Target, ribosomal protein S18 acetylase RimI: MVVDTEIRKIGEQELSNVVNILRVSFNTVAAEFNLTKENAATNAAFIEIHDLLEMKKKDIDMLGLYLCETQIGFVAVEETKQKTYYMEKLSILPKYRHKGYGKKLMDYVFKYVKRMGGEKVSIGIINQNYILKNWYLEYGFIEKTIKKYPHLCFEVCLMEKKV

Starting minibinder: MDLKGKTKEQIREIVKEINEKINKLAKELEEKEKDPNIKYAYLIHIDPKDLKIYVTVYKYNPDTGAFEYIASKDPEELIKEAEKIVLK

The site runs from a target helix bearing N20, I21, R23, V24 and N27, past L93 and Y96, to C68, E69 and T70. The binder meets it with three strands and a helix. All structures and binding changes here are computer predictions, with no experiment behind them. Each trial is compared with the parent sequence, the best design so far.

## Trial 1: P62K

Q: Binder loop residue P62 has no stable contact with the target. What does P62K do?

A: It is expected to enhance affinity, and it enters the parent sequence. K62 forms a salt bridge with target E48 and a backbone hydrogen bond to target R23. A flexible, positive side chain probably suits this spot near an acid, and removing proline may also free the backbone.

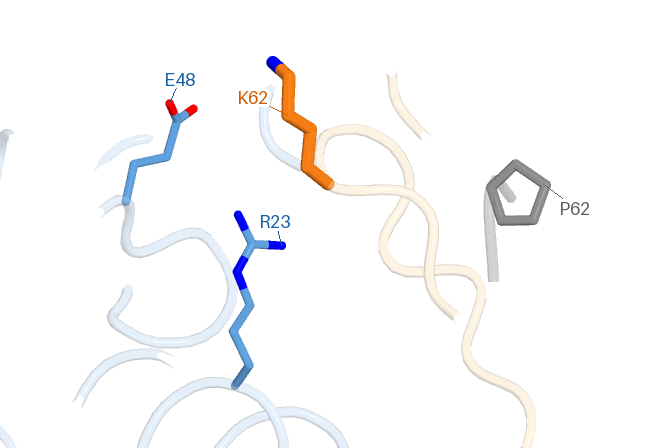
P62K near target R23 and E48, with the old binder overlaid on the new pose, the old side chain gray, the new one orange and target residues blue. Each close-up shows one of several predicted models, with close polar atoms joined by dashes; the text follows the consensus of the predictions, so the two can differ.

## Trial 2: Y42F, I44Y, K62A

Q: In the binder, Y42 hydrogen-bonds through its backbone to target N20, I44 grazes target T70, and K62 holds target R23 and E48. How do Y42F, I44Y and K62A fare?

A: Together they are expected to reduce affinity sharply. F42 keeps the backbone bond, and Y44 gains one to the backbone of target E69, but A62 loses both of lysine's interactions. That loss may contribute, though no mutation is tested alone.

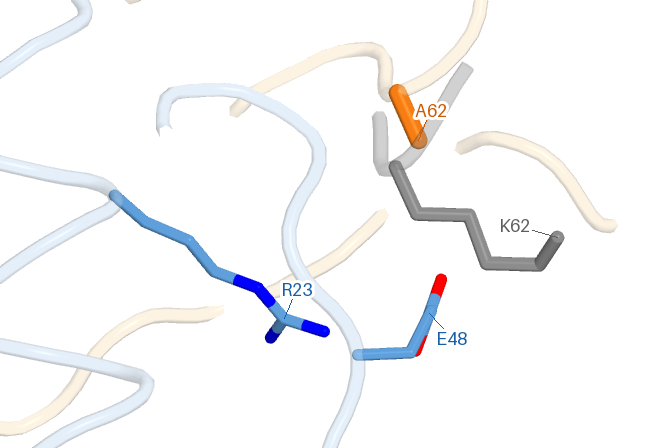
K62A beside target R23 and E48.

## Trial 3: N61Q

Q: Binder N61, on the second strand, only brushes target R23. What follows from N61Q?

A: Lower affinity is expected. Q61 finds no lasting partner, and the neighboring binder residues lose their holds, K62 on target R23 and D63 on target K37. The longer side chain may unsettle the loop that follows.

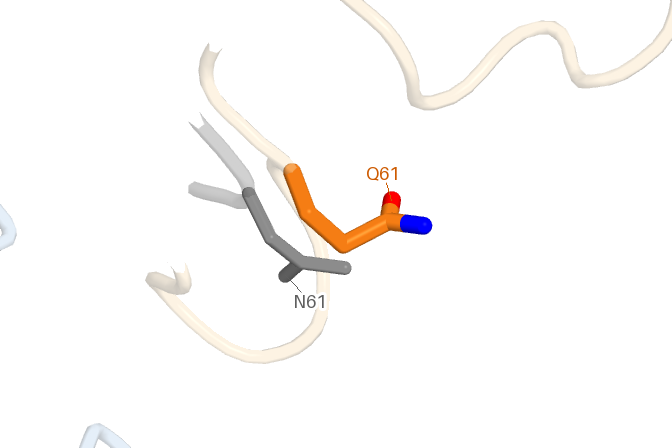
N61Q, with no target residue close enough to draw.

## Trial 4: K6I, K8N, A41I

Q: Binder K6 skims target M1, K8 lies against target E69, and A41 rests on target N20. What about K6I, K8N and A41I?

A: A large drop in affinity is expected. I6 has no stable contact, N8 hydrogen-bonds to target E69, and I41 spreads over target N20, R23 and V24. Meanwhile binder K62 loses target R23 and E48. A bulky, branched residue at 41 may shift the binder, but the other mutations could share the blame.

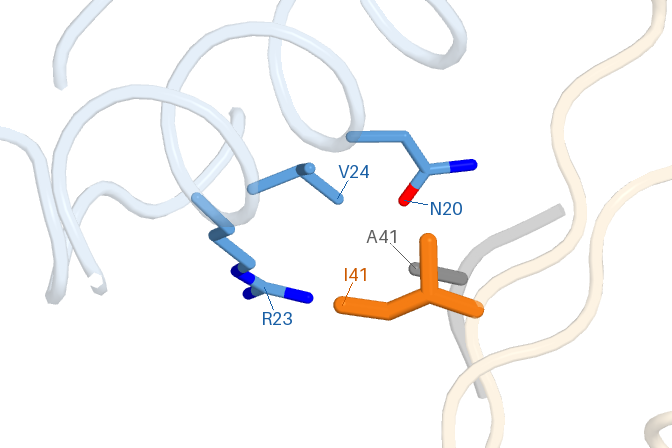
A41I with target N20, R23 and V24.

## Trial 5: I44M, I46E, K62R

Q: Binder I44 is just within reach of target T70, I46 sits against target C68 and T70, and K62 pairs with target E48. Where do I44M, I46E and K62R lead?

A: This set is expected to reduce affinity. M44 settles against target T70, and E46 adds hydrogen bonds involving backbone atoms at target E69 and T70. R62 keeps the positive charge but not the salt bridge. Losing that pair, or placing an acid near target E69, may outweigh the new bonds.

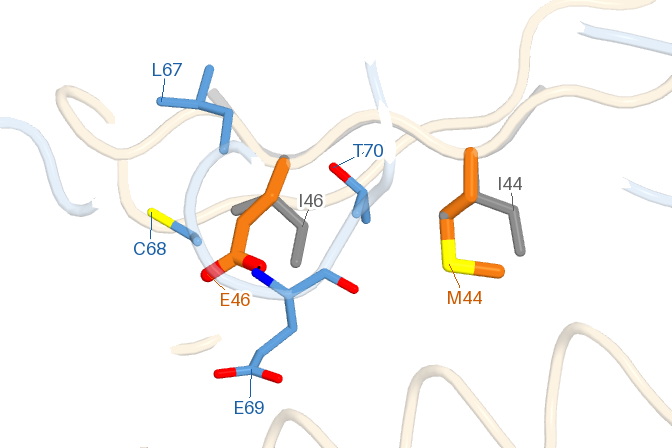
I46E and I44M with target L67, C68, E69 and T70.

## Trial 6: H45F, P48I, L51V

Q: Binder H45 hydrogen-bonds to target Y96, P48 touches target V3, and L51 touches target M1. What comes of H45F, P48I and L51V?

A: Affinity is expected to fall. F45 trades the hydrogen bond for packing against target K95 and Y96, I48 adds target C68, and V51 stays on target M1. Binder Y60 and K62 both lose target R23, so the local gains may come at the expense of fit elsewhere.

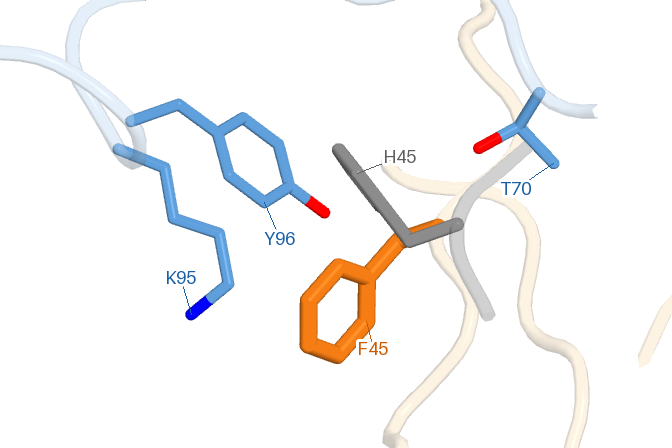
H45F with target T70, K95 and Y96.

## Trial 7: A41V, L43G, N61D

Q: Binder A41 meets target N20, L43 nestles among target N20, I21, V24 and L93, and N61 lightly touches target R23. What happens with A41V, L43G and N61D?

A: They are expected to reduce affinity greatly, and the predicted arrangement is too uncertain to read contacts from. L43G is a plausible culprit, since glycine removes a central hydrophobic side chain and favors strands poorly, but it is not tested alone.

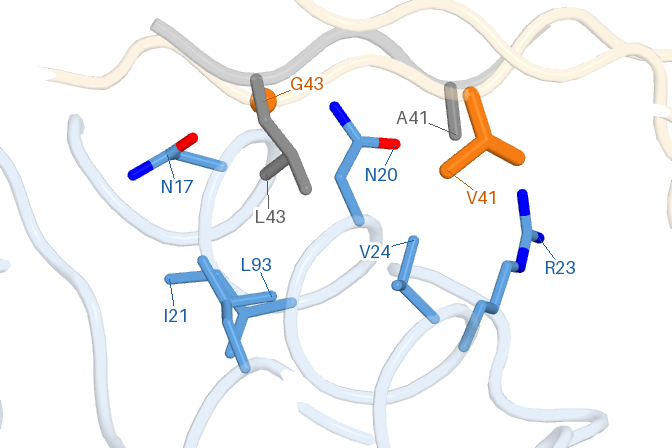
L43G and A41V with target N17, N20, I21, R23, V24 and L93.

## Trial 8: N19Q

Q: N19, in the binder's helix, makes no lasting target contact. How does N19Q compare?

A: Expected affinity is essentially unchanged, so the parent sequence stays. Q19 only just reaches target N17, suggesting that this position lies at the margin of the site.

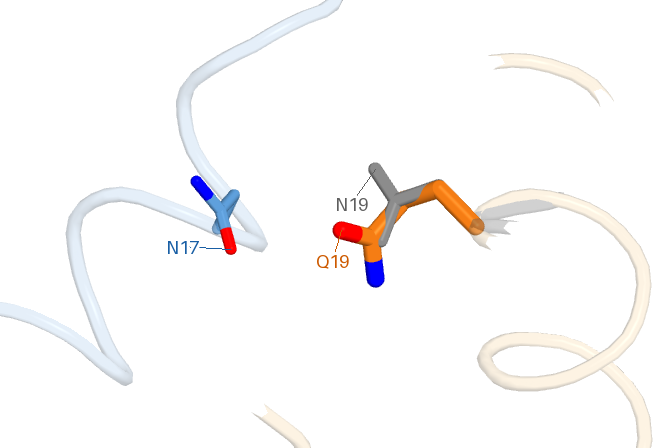
N19Q near target N17.

## Trial 9: L43V, H45A, F67M

Q: Binder L43 fills the patch around target V24 and L93, H45 bonds to target Y96, and F67 covers target R23, V24 and N27. What do L43V, H45A and F67M bring?

A: Little change in affinity is expected. V43 retains only target L93, A45 touches target Y96, and M67 keeps target V24 and N27. Binder I46 gains backbone hydrogen bonds to target T70 and Y96, which may offset the lost packing.

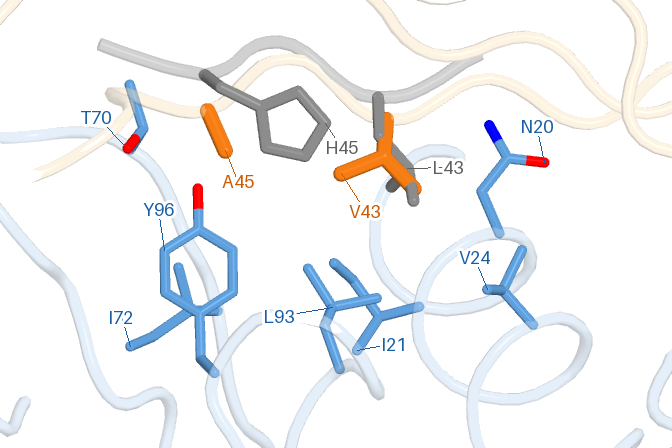
L43V and H45A with target N20, I21, V24, T70, I72, L93 and Y96.

## Trial 10: R12H, L43I, Y60F

Q: Binder R12 forms salt bridges with target E6 and E69, L43 occupies the hydrophobic patch, and Y60 leans on target R23. What is the effect of R12H, L43I and Y60F?

A: Affinity is expected to hold about level. H12 hydrogen-bonds to target E69, I43 keeps leucine's partners, and F60 still lies against target R23. The salt bridges at 12 and the hydroxyl at 60 appear dispensable, at least in this combination.

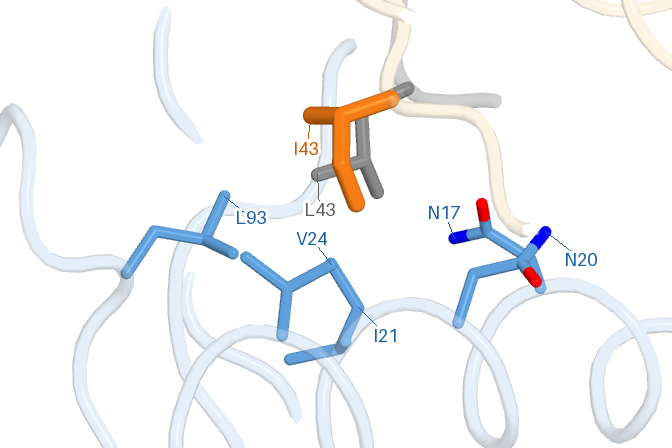
L43I with target N17, N20, I21, V24 and L93.

## Trial 11: T56A

Q: Binder T56, on the second strand, has no regular partner on the target. What does T56A do?

A: A steep loss of affinity is expected. A56 has no partner either, so its own contacts cannot explain this. Binder Y60 and K62 let go of target R23, and the salt bridge to target E48 disappears. Threonine favors strands and may support the sheet that positions those residues.

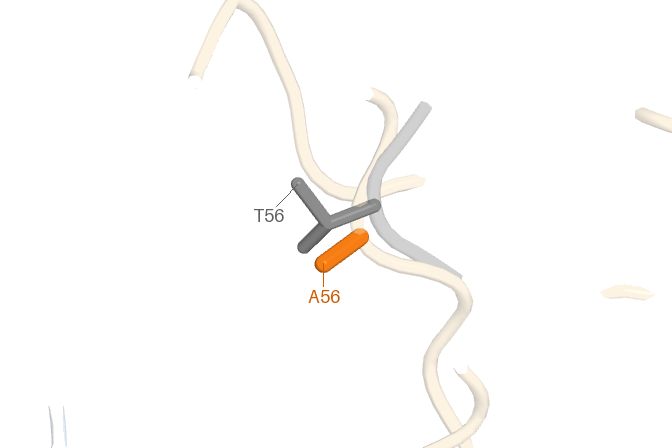
T56A, with no target residue near enough to show.

## Trial 12: F67A

Q: Binder F67, on the third strand, lies across target R23, V24 and N27. How does F67A fare?

A: This mutation alone is expected to reduce affinity markedly. A67 reaches only target N27, and binder K62 loses its salt bridge. Since methionine keeps target V24 and is tolerated in trial 9, the likely need is enough hydrophobic bulk to cover that valine.

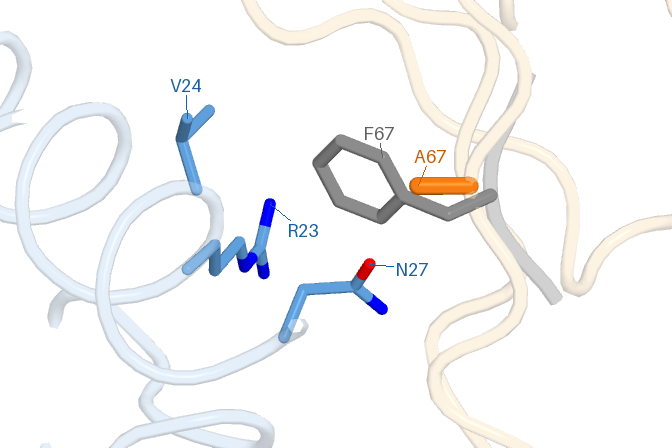
F67A with target R23, V24 and N27.

## Trial 13: K39D, A41N, F67L

Q: Binder K39 has no stable target contact, A41 touches target N20, and F67 spans target R23, V24 and N27. What results from K39D, A41N and F67L?

A: The combination is expected to enhance affinity, and all three join the parent sequence. D39 forms a salt bridge with target R23, despite lying near the like charge of target E48. N41 hydrogen-bonds to target R23 and to both side chain and backbone of target N20, while L67 still covers target V24 and N27. Binder K62 gives up its salt bridge and its bond to target R23, instead resting against target E48 and making a backbone bond to target K37. The new polar network probably helps, though no single mutation can be credited.

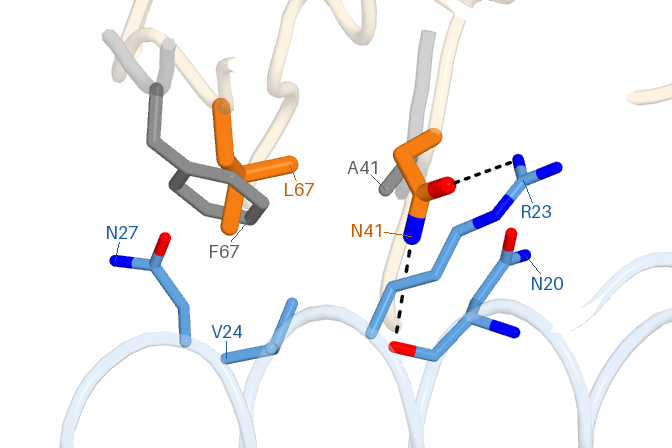
F67L and A41N with target N20, R23, V24 and N27.

## Trial 14: L43V

Q: In the new parent sequence, L43 still contacts target N20, I21, V24 and L93. What does L43V do alone?

A: No appreciable shift in affinity is expected. V43 loses target I21 but keeps the rest. A smaller, strand-friendly hydrophobic residue seems sufficient here.

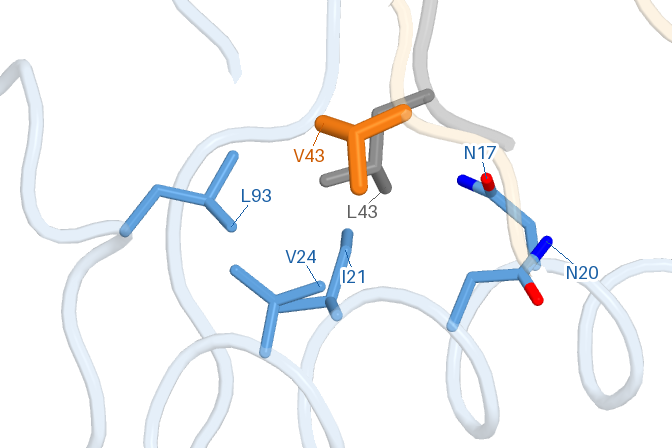
L43V with target N17, N20, I21, V24 and L93.

## Trial 15: I11N, N41S, H45I

Q: Binder I11 lies against target E69, N41 bonds to target N20 and R23, and H45 bonds to target Y96. How do I11N, N41S and H45I compare?

A: Expected affinity stays much the same. N11 remains against target E69, S41 keeps a hydrogen bond to target N20, and I45 contacts target K95 and Y96. A small polar residue may be enough at 41, and the hydrogen bond at 45 again looks optional.

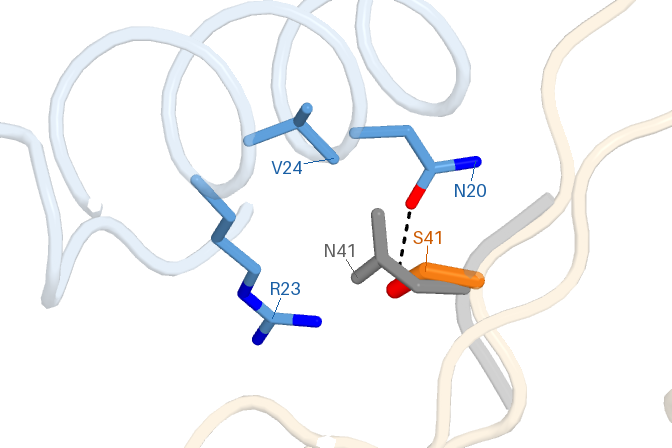
N41S with target N20, R23 and V24.

## Trial 16: Y60S

Q: The ring of binder Y60 rests against target R23. What follows from Y60S?

A: It is expected to reduce affinity substantially. S60 scarcely reaches target R23, and binder N41 loses its bond to that arginine. With phenylalanine tolerated in trial 10, the ring seems to matter more than the hydroxyl, perhaps by holding the arginine in place.

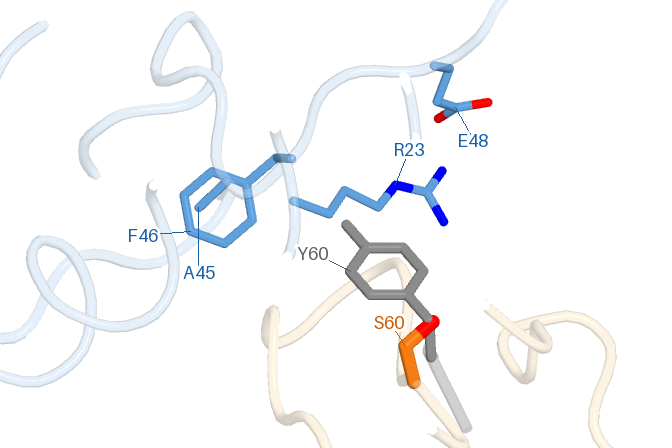
Y60S with target R23, A45, F46 and E48.

## Trial 17: D63K

Q: Binder loop residue D63 has only a glancing contact with target K37. What comes of the charge reversal D63K?

A: Affinity is expected to be roughly unaffected. K63 is just as loosely engaged with target K37, so its charge probably points mostly into solvent.

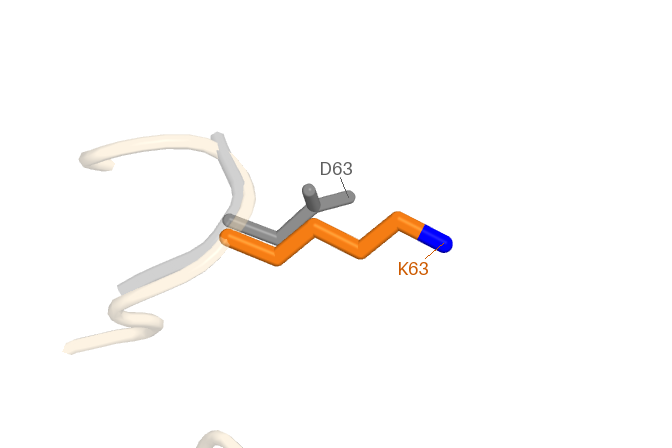
D63K, with no target residue within drawing range.

## Trial 18: Y42L

Q: Binder Y42 makes a backbone hydrogen bond to target N20. What does Y42L do?

A: The expected effect on affinity is negligible. L42 keeps the same bond, as F42 does in trial 2, presumably because it needs no particular side chain.

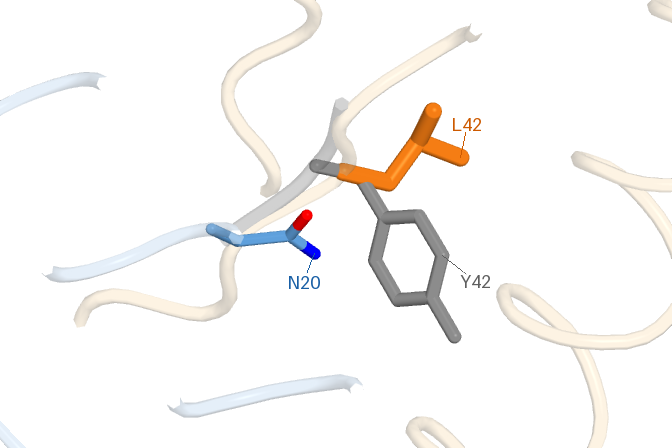
Y42L beside target N20.

## What the target wants

The best design carries K39D, A41N, P62K and F67L. It is expected to bind more tightly than the start, and its interface is predicted with confidence.

Final sequence: MDLKGKTKEQIREIVKEINEKINKLAKELEEKEKDPNIDYNYLIHIDPKDLKIYVTVYKYNKDTGALEYIASKDPEELIKEAEKIVLK

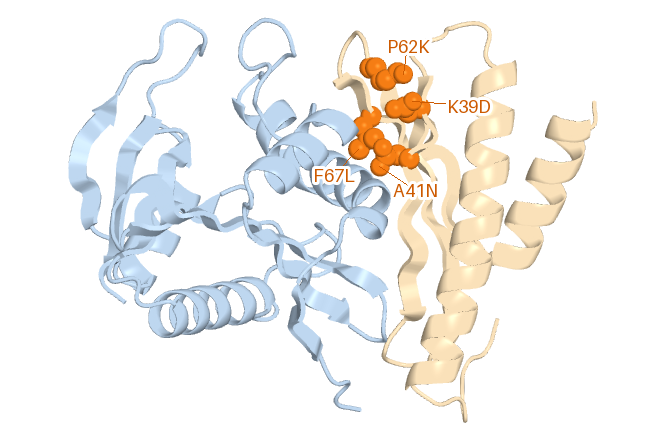
The whole final complex, with the target pale blue, the binder pale orange and side chains that differ from the start as orange spheres.

The predictions favor hydrophobic cover for target V24 and L93: leucine, isoleucine or valine at binder position 43, and leucine, phenylalanine or methionine at 67. Around target N20 and R23, they favor an aromatic ring at 60 and the pairing of aspartate at 39 with asparagine or serine at 41. Lysine at 62 suits the area near target E48, even without a lasting salt bridge. Binder I46 holds target C68 and T70, while positions 19, 42 and 63 accept the replacements tried.

The predictions argue against shrinking binder positions 60 and 67 to serine and alanine respectively, and against disturbing T56 or N61, despite their scant target contact. Glycine at 43 and branched hydrophobic residues at 41 also look unfavorable, though these appear only alongside other mutations.